# Substitutions in a minibinder against a cupin type-2 domain-containing protein

The target is a cupin type-2 domain-containing protein from Actinomycetes.

Target sequence: MLLIRTRDRERLTPNTIPEGYPASSVGRFRIRTDGTARFDRHHHHVPELWFVAAGAGTVTIGDQQVSVVAGDILHTPADTDHDIIAVRQELLVFWWTAPLPDGVSGAHLHRTGEQAAKHLVTVDREPNHA

Starting minibinder sequence: MGVIDKLEAYLRLRAKQAQSKKTKKLIKKLFKVMKKAKEAGESKKNIRKLVKKLDRMYEEVKAESEGPNLDYARLDVVDDLLVIAKKWLKQ

A model of the two together, with the target as the first chain:
Amino acid sequence: MLLIRTRDRERLTPNTIPEGYPASSVGRFRIRTDGTARFDRHHHHVPELWFVAAGAGTVTIGDQQVSVVAGDILHTPADTDHDIIAVRQELLVFWWTAPLPDGVSGAHLHRTGEQAAKHLVTVDREPNHA
Amino acid sequence: MGVIDKLEAYLRLRAKQAQSKKTKKLIKKLFKVMKKAKEAGESKKNIRKLVKKLDRMYEEVKAESEGPNLDYARLDVVDDLLVIAKKWLKQ
């Protein structure tokens, strides 16, 4: 498969990814600034990349908090919790998840029930923006 | 180990890790599906029927989630089962 049109299908999963593809999952997600966005702090057993195509926000990777903007690429190592805790401008993020070894789940893995229960993403306002 | 036993082993692992009530409820339903599949036997024909049932359950969870806040925790449990079953069918 040479082209994936994420406007038609937001993600390909381990079940739907083409055989021999250099990923177990690819797709996109949005974090809106209307106060309704939720996210779950999670990890995978394989590495993941996030490509920030648009917007701005605050991400945690492990114990580190990083501010991200369009053009940034984030690497989340295997078994490292990651999260989106704030959004300043509507985020559009594309992801790539590394291939899965046999028997390894591609799901969001949680260490606690609090992580699994998805939190509201804080909407941060810019100083001169109403 | 047969394919249904592998699917049940995966579900037992996810049951230990499940943190939300909705995910726990889905896993209980999936165990019932596996019990029926085991009673039917592990022929290629029957495992294809199981895959079709799992595809329908995936779409049901997706429809319940609706909008921009899809319930990936539940969707991914069903997705993993589909991977295991479809891999077995290719052997």

All structures and binding effects described here are computed predictions, and none has been measured.

## Round 1: Gly67→Asp

Binder Gly67 lies in a loop and has no steady contact with the target. By the model's reckoning, the Gly67→Asp variant is a stronger binder than the starting design, and it becomes the parent sequence. Aspartate makes no lasting contact either, so the benefit may be indirect, perhaps a less flexible loop.

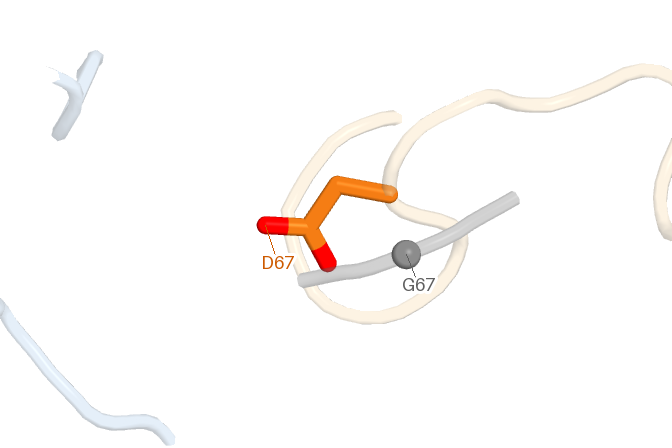
Gly67→Asp, with the old residue in gray and the new in orange; target residues, blue in the close-ups, are too distant to appear here. Only one of the repeated predictions is pictured each time, with dashes for its possible hydrogen bonds; the text goes by what most predictions agree on, which may be fewer bonds.

## Round 2: Ser20→Asp and Ala73→Asp

Neither binder Ser20, in a loop, nor Ala73, in helix 4, engages the target consistently. Our model estimates that the pair boosts binding, and both are carried forward. Asp20 remains free, while Asp73 grazes target His110 and Lys118. Negative charge near that lysine may help, but neither substitution can be credited alone.

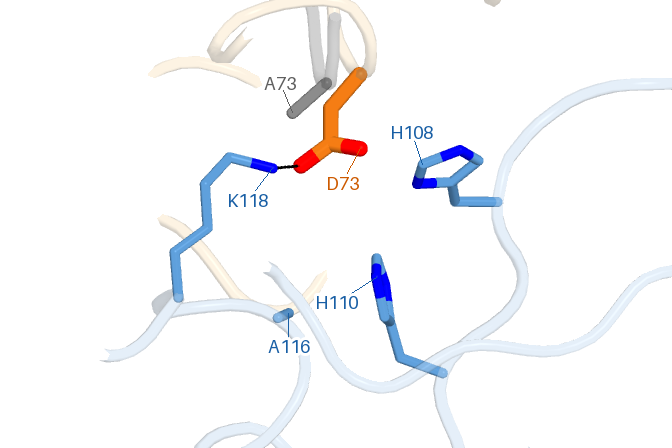
Ala73→Asp with target His108, His110, Ala116 and Lys118.

## Round 3: Leu82→Gln and Lys86→Tyr

In binder helix 4, Leu82 rests against target Asn15 and Lys86 hydrogen-bonds to it. With both substitutions included, the binder is expected to underperform the parent sequence by a wide margin, and they are discarded. The model cannot place this variant reliably on the target. Disruption around Asn15 is a plausible cause, though either change could be responsible.

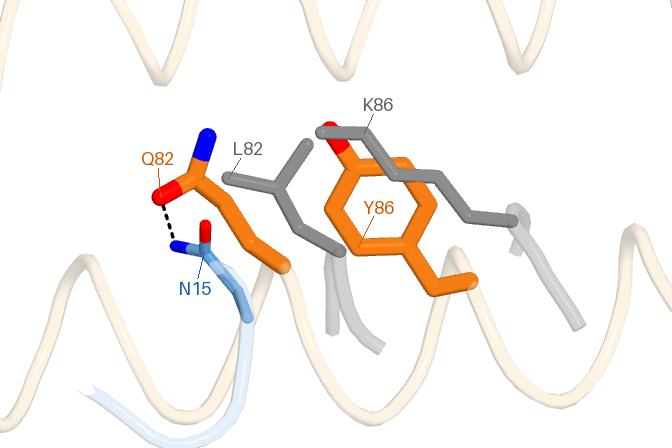
Leu82→Gln and Lys86→Tyr with target Asn15.

## Round 4: Pro68→Ser

Binder Pro68, early in helix 4, has no stable target partner. The Pro68→Ser variant is dropped, as it is predicted to bind less well. Serine also has no partner, so contacts do not explain the result; proline's rigid ring may help set the start of the helix.

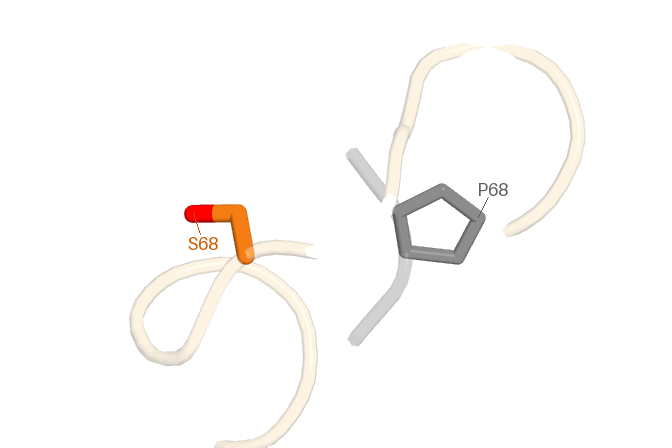
Pro68→Ser, with the old binder laid onto the new pose and no target residue near enough to draw.

## Round 5: Gln19→Leu

Binder loop residue Gln19 lies against target Thr112, Gly113 and Ala116, and hydrogen-bonds to the Gly113 backbone. With leucine swapped in, the binder ends up stronger in the prediction, and this variant becomes the parent sequence. Leu19 only brushes Ala116, but binder Ala18 now meets target His110 and Thr112, and binder Asp20 forms a salt bridge with target Lys118. The loop appears to resettle, trading one residue's contacts for those of its neighbors.

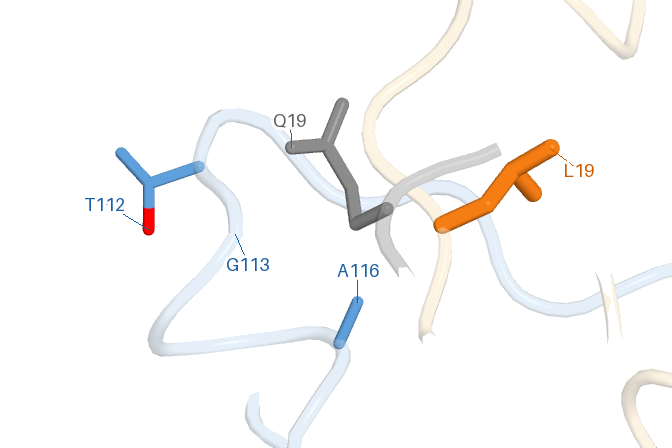
Gln19→Leu with target Thr112, Gly113 and Ala116.

## Round 6: Asp76→Glu

Binder Asp76, in helix 4, forms a salt bridge with target Arg11 and touches Ala107. By the model's reckoning, Asp76→Glu gives a weaker binder, so the parent sequence stands. Glutamate keeps the Ala107 contact and hydrogen-bonds to the backbone of target His108, which binder Tyr72 now also touches. However, Arg11 loses both the salt bridge and its hydrogen bond from binder Tyr58. The longer side chain probably carries the charge out of position.

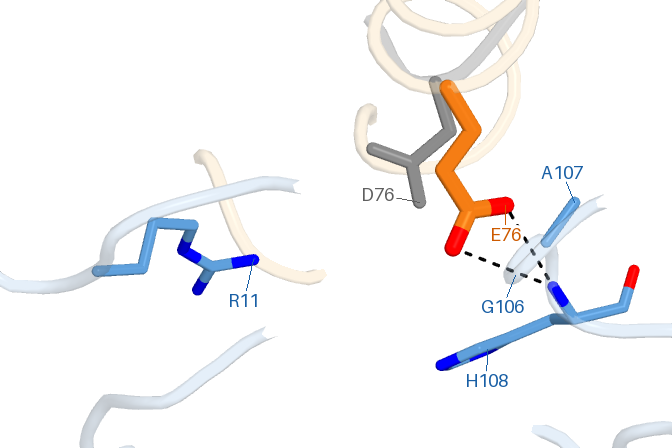
Asp76→Glu with target Arg11, Gly106, Ala107 and His108.

## Round 7: Tyr10→Thr and Val83→Met

Binder Tyr10, in helix 1, skims target Ser105, while Val83, in helix 4, sits against target Pro14 and Asn15. Our model estimates that the pair diminishes binding, and neither is retained. Thr10 has no steady contact, and Met83 keeps valine's partners. Binder Asp79 shifts its hydrogen bond from the Asn15 backbone to the side chain, binder Asp80 stops packing against Ser105, and the Tyr58 bond to target Arg11 disappears. This round alone cannot separate the substitutions' effects.

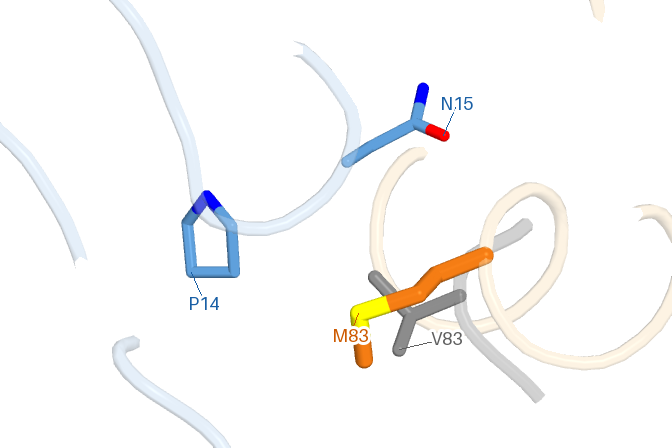
Val83→Met with target Pro14 and Asn15.

## Round 8: Tyr72→Phe and Asp73→Ala

In binder helix 4, Tyr72 leans on target Arg11, and Asp73 now pairs with target Lys118 while lying near the like-charged Asp40. With both substitutions present, the binder is expected to fall short of the parent sequence, which is kept. Phe72 preserves the Arg11 contact, but Ala73 has no partner. Binder Asp20 also leaves Lys118 and touches target Ala116, while the backbone of binder Leu70 bonds to the lysine. Lost charge pairing may be the cost, although the missing tyrosine hydroxyl could contribute.

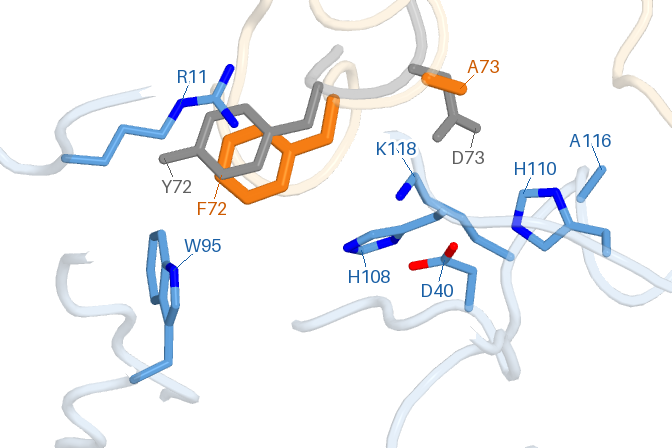
Tyr72→Phe and Asp73→Ala with target Arg11, Asp40, His110 and Lys118, among others.

## Round 9: Val83→Leu

Binder Val83 contacts the target loop at Pro14 and Asn15. The Val83→Leu variant is set aside, with far weaker predicted binding. Leucine touches the same residues and binder Asp79 gains a hydrogen bond to Asn15, but binder Ala18, Asp20 and Tyr58 lose their contacts with target His110, Lys118 and Arg11, respectively. A larger side chain may nudge the whole binder out of register.

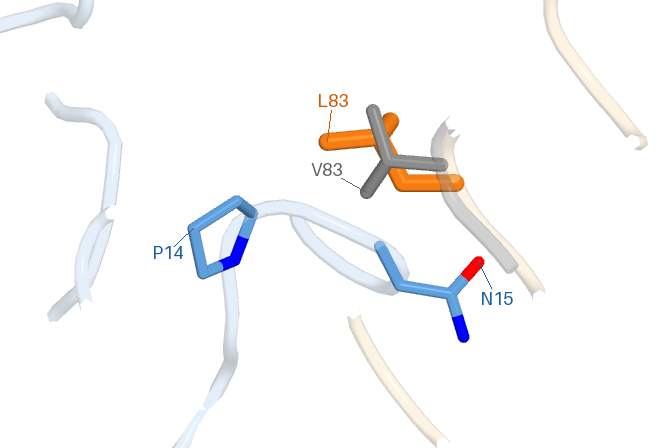
Val83→Leu with target Pro14 and Asn15.

## Round 10: Val78→Leu

Binder Val78 belongs to helix 4 but makes no persistent target contact. With leucine in its place, the modelled binding ends up about level with that of the parent sequence, which stays unchanged. Leu78 likewise stays clear of the target, which may be why the extra bulk is tolerated.

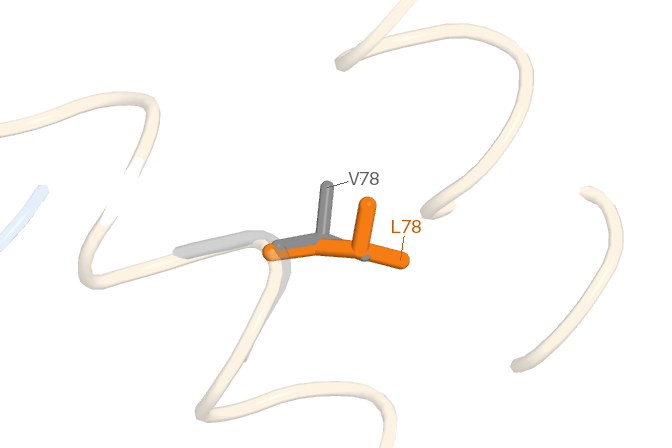
Val78→Leu, with no target residue close enough to draw.

## Round 11: Tyr72→Glu

The ring of binder Tyr72 lies against target Arg11. By the model's reckoning, Tyr72→Glu yields a weaker binder, and it is not adopted. Glu72 forms a salt bridge with Arg11, but binder Tyr58 loses its bond to that arginine, and binder Asp20 its bridge to target Lys118. A broad ring may position Arg11 better than another carboxylate does.

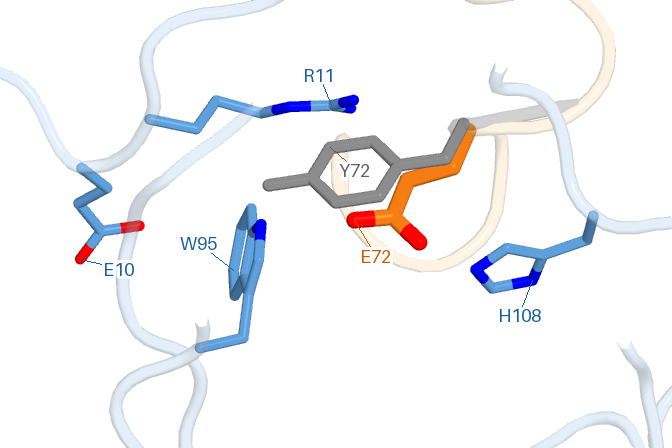
Tyr72→Glu with target Glu10, Arg11, Trp95 and His108.

## Round 12: Asp80→Ile

Binder Asp80, in helix 4, nestles against target Ser105 and hydrogen-bonds to it. Our model estimates that Asp80→Ile sharply diminishes binding, so aspartate stays. Ile80 contacts target Pro14 instead, leaving Ser105 to binder Tyr10. Binder Leu19 reaches target Thr112, but the contacts of binder Ala18 and Asp20 vanish. Isoleucine's side chain cannot hydrogen-bond, and losing this polar anchor probably shifts the pose.

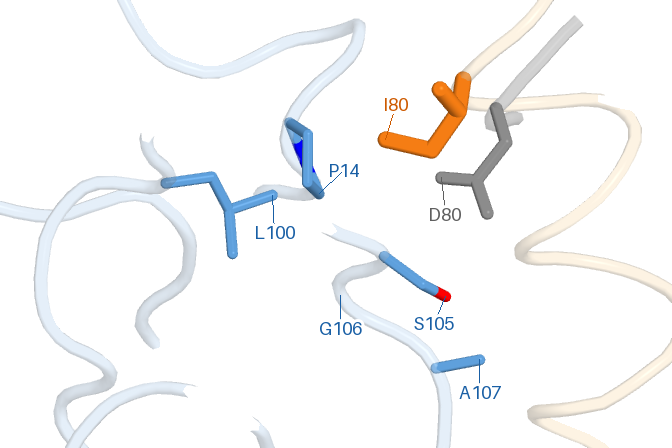
Asp80→Ile with target Pro14, Leu100, Ser105, Gly106 and Ala107.

## Round 13: Val83→Met

Binder Val83, beside target Pro14 and Asn15, now changes to methionine with Tyr10 intact. As long as Met83 is included, the binder is expected to trail the parent sequence, so valine remains. Methionine touches both residues, and the changes at binder Tyr58, Asp79 and Asp80 repeat those of round 7, showing that it suffices to cause them. As with leucine, the site seems to lack room for more than valine.

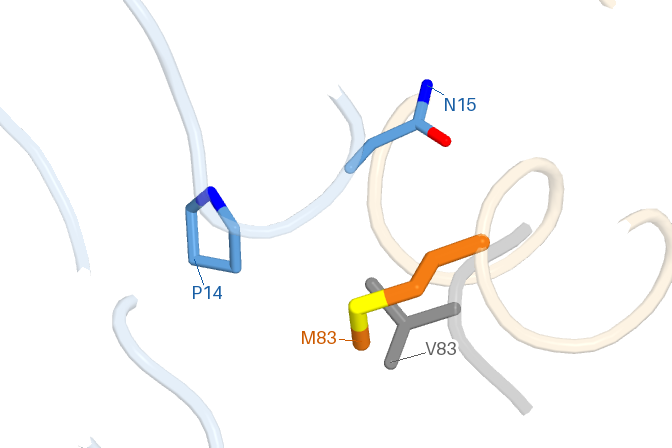
Val83→Met with target Pro14 and Asn15.

## Round 14: Arg14→Asp

Binder Arg14, in helix 1, lightly touches target Ala107, His108 and Leu109. The Arg14→Asp variant is rejected, with much poorer computed binding. Asp14 only grazes target Ser105. Binder Tyr10 gains contact with target Gly103 and binder Asp80 bonds to the target Gly106 backbone, while the Asp20 bridge to target Lys118 breaks. These shifts hardly explain so large an effect; arginine may also balance the acidic face of helix 4.

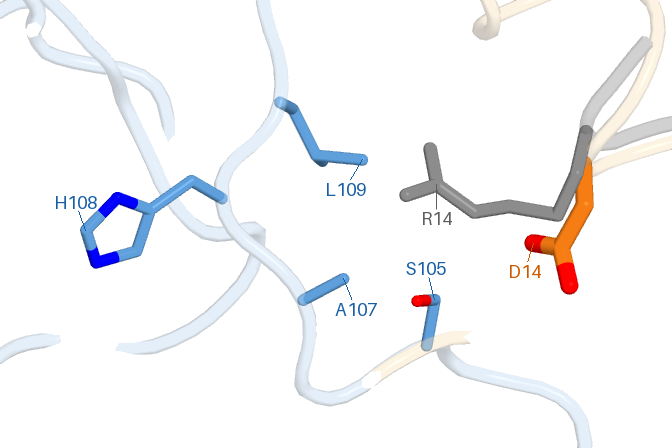
Arg14→Asp with target Ser105, Ala107, His108 and Leu109.

## Round 15: Leu82→Asp

Binder Leu82 offers a nonpolar surface to target Asn15. With aspartate swapped in, the binder ends up far weaker in the model, and leucine is kept. Asp82 scarcely reaches Asn15, binder Asp79 loses its bond to that residue's backbone, and binder Tyr58 releases target Arg11. The position seems to need hydrophobic bulk, a reading consistent with the glutamine-containing variant of round 3.

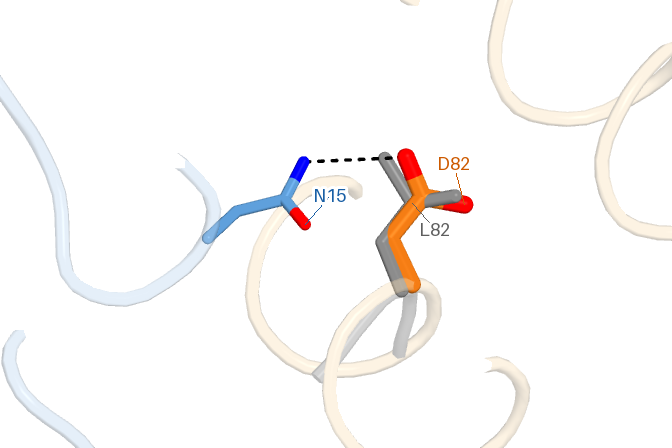
Leu82→Asp with target Asn15.

## Round 16: Leu19→Ala and Asp73→Tyr

Binder Leu19 makes glancing contact with target Ala116, and binder Asp73 bridges to target Lys118 near Asp40. By the model's reckoning, the double variant is a much weaker binder, and the parent sequence stands. Ala19 settles against target Gly113 and Ala116, Tyr73 meets target His110, and the binder Leu70 backbone bonds to Lys118. The Ala18 contacts and the salt bridges to Lys118 are gone. The loop arrangement gained in round 5 appears undone, though the substitutions' separate roles are unresolved.

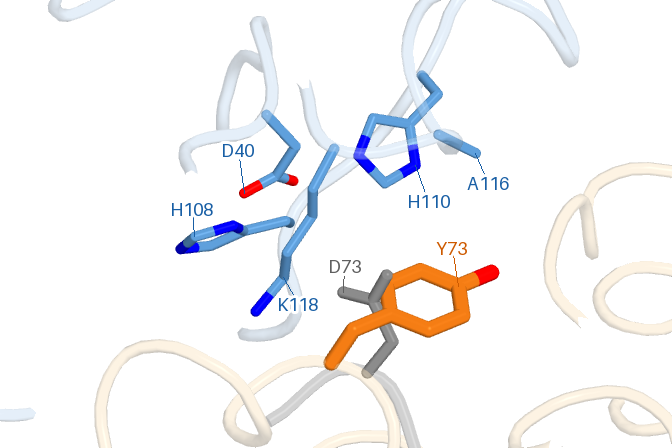
Asp73→Tyr with target Asp40, His108, His110, Ala116 and Lys118.

## The overall best design

The best design, reached in round 5, carries Gln19→Leu, Ser20→Asp, Gly67→Asp and Ala73→Asp. It is predicted to bind far better than the starting design, with a confidently modelled interface.

Final sequence: MGVIDKLEAYLRLRAKQALDKKTKKLIKKLFKVMKKAKEAGESKKNIRKLVKKLDRMYEEVKAESEDPNLDYDRLDVVDDLLVIAKKWLKQ

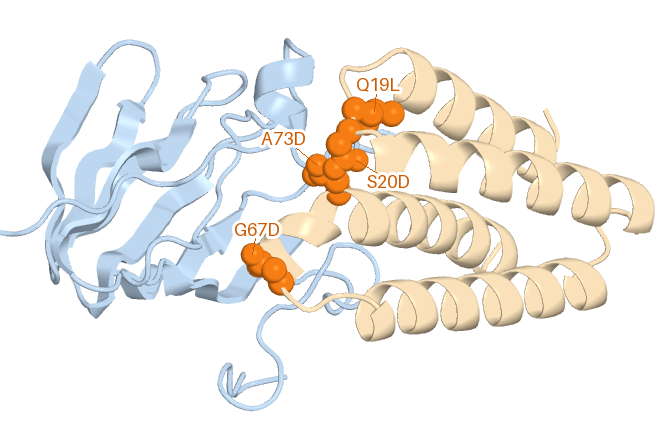
The final complex, with the target pale blue, the binder pale orange and side chains that differ from the start as orange spheres.

## What the target wants from a binder

The predictions favor an interface carried mainly by binder helix 4. Target Arg11 is best met by a short acid at position 76, an aromatic ring at 72 and a hydrogen bond from Tyr58. The target loop from Thr13 to Asn15 takes hydrogen bonds from Asp79 and Lys86, with hydrophobic leucine at 82 and compact valine at 83. Position 80 suits aspartate, which bonds to target Ser105. Binder Lys87 and Lys90 pair with target Asp102 and Glu19, though neither lysine is varied.

Around target Lys118, the predictions favor aspartates at binder positions 20 and 73, with Leu70 alongside. Leucine at 19 appears to let Ala18 settle against target His110 and Thr112. Binder Arg14, Asp67 and Pro68 are also preferred despite little or no direct contact.

The changes to avoid, on these predictions, are longer side chains at 76 or 83, a hydrophobic residue at 80, and acids at 14, 72 or 82. A new local contact is a poor trade when it loosens the existing hold on target Arg11 or Lys118.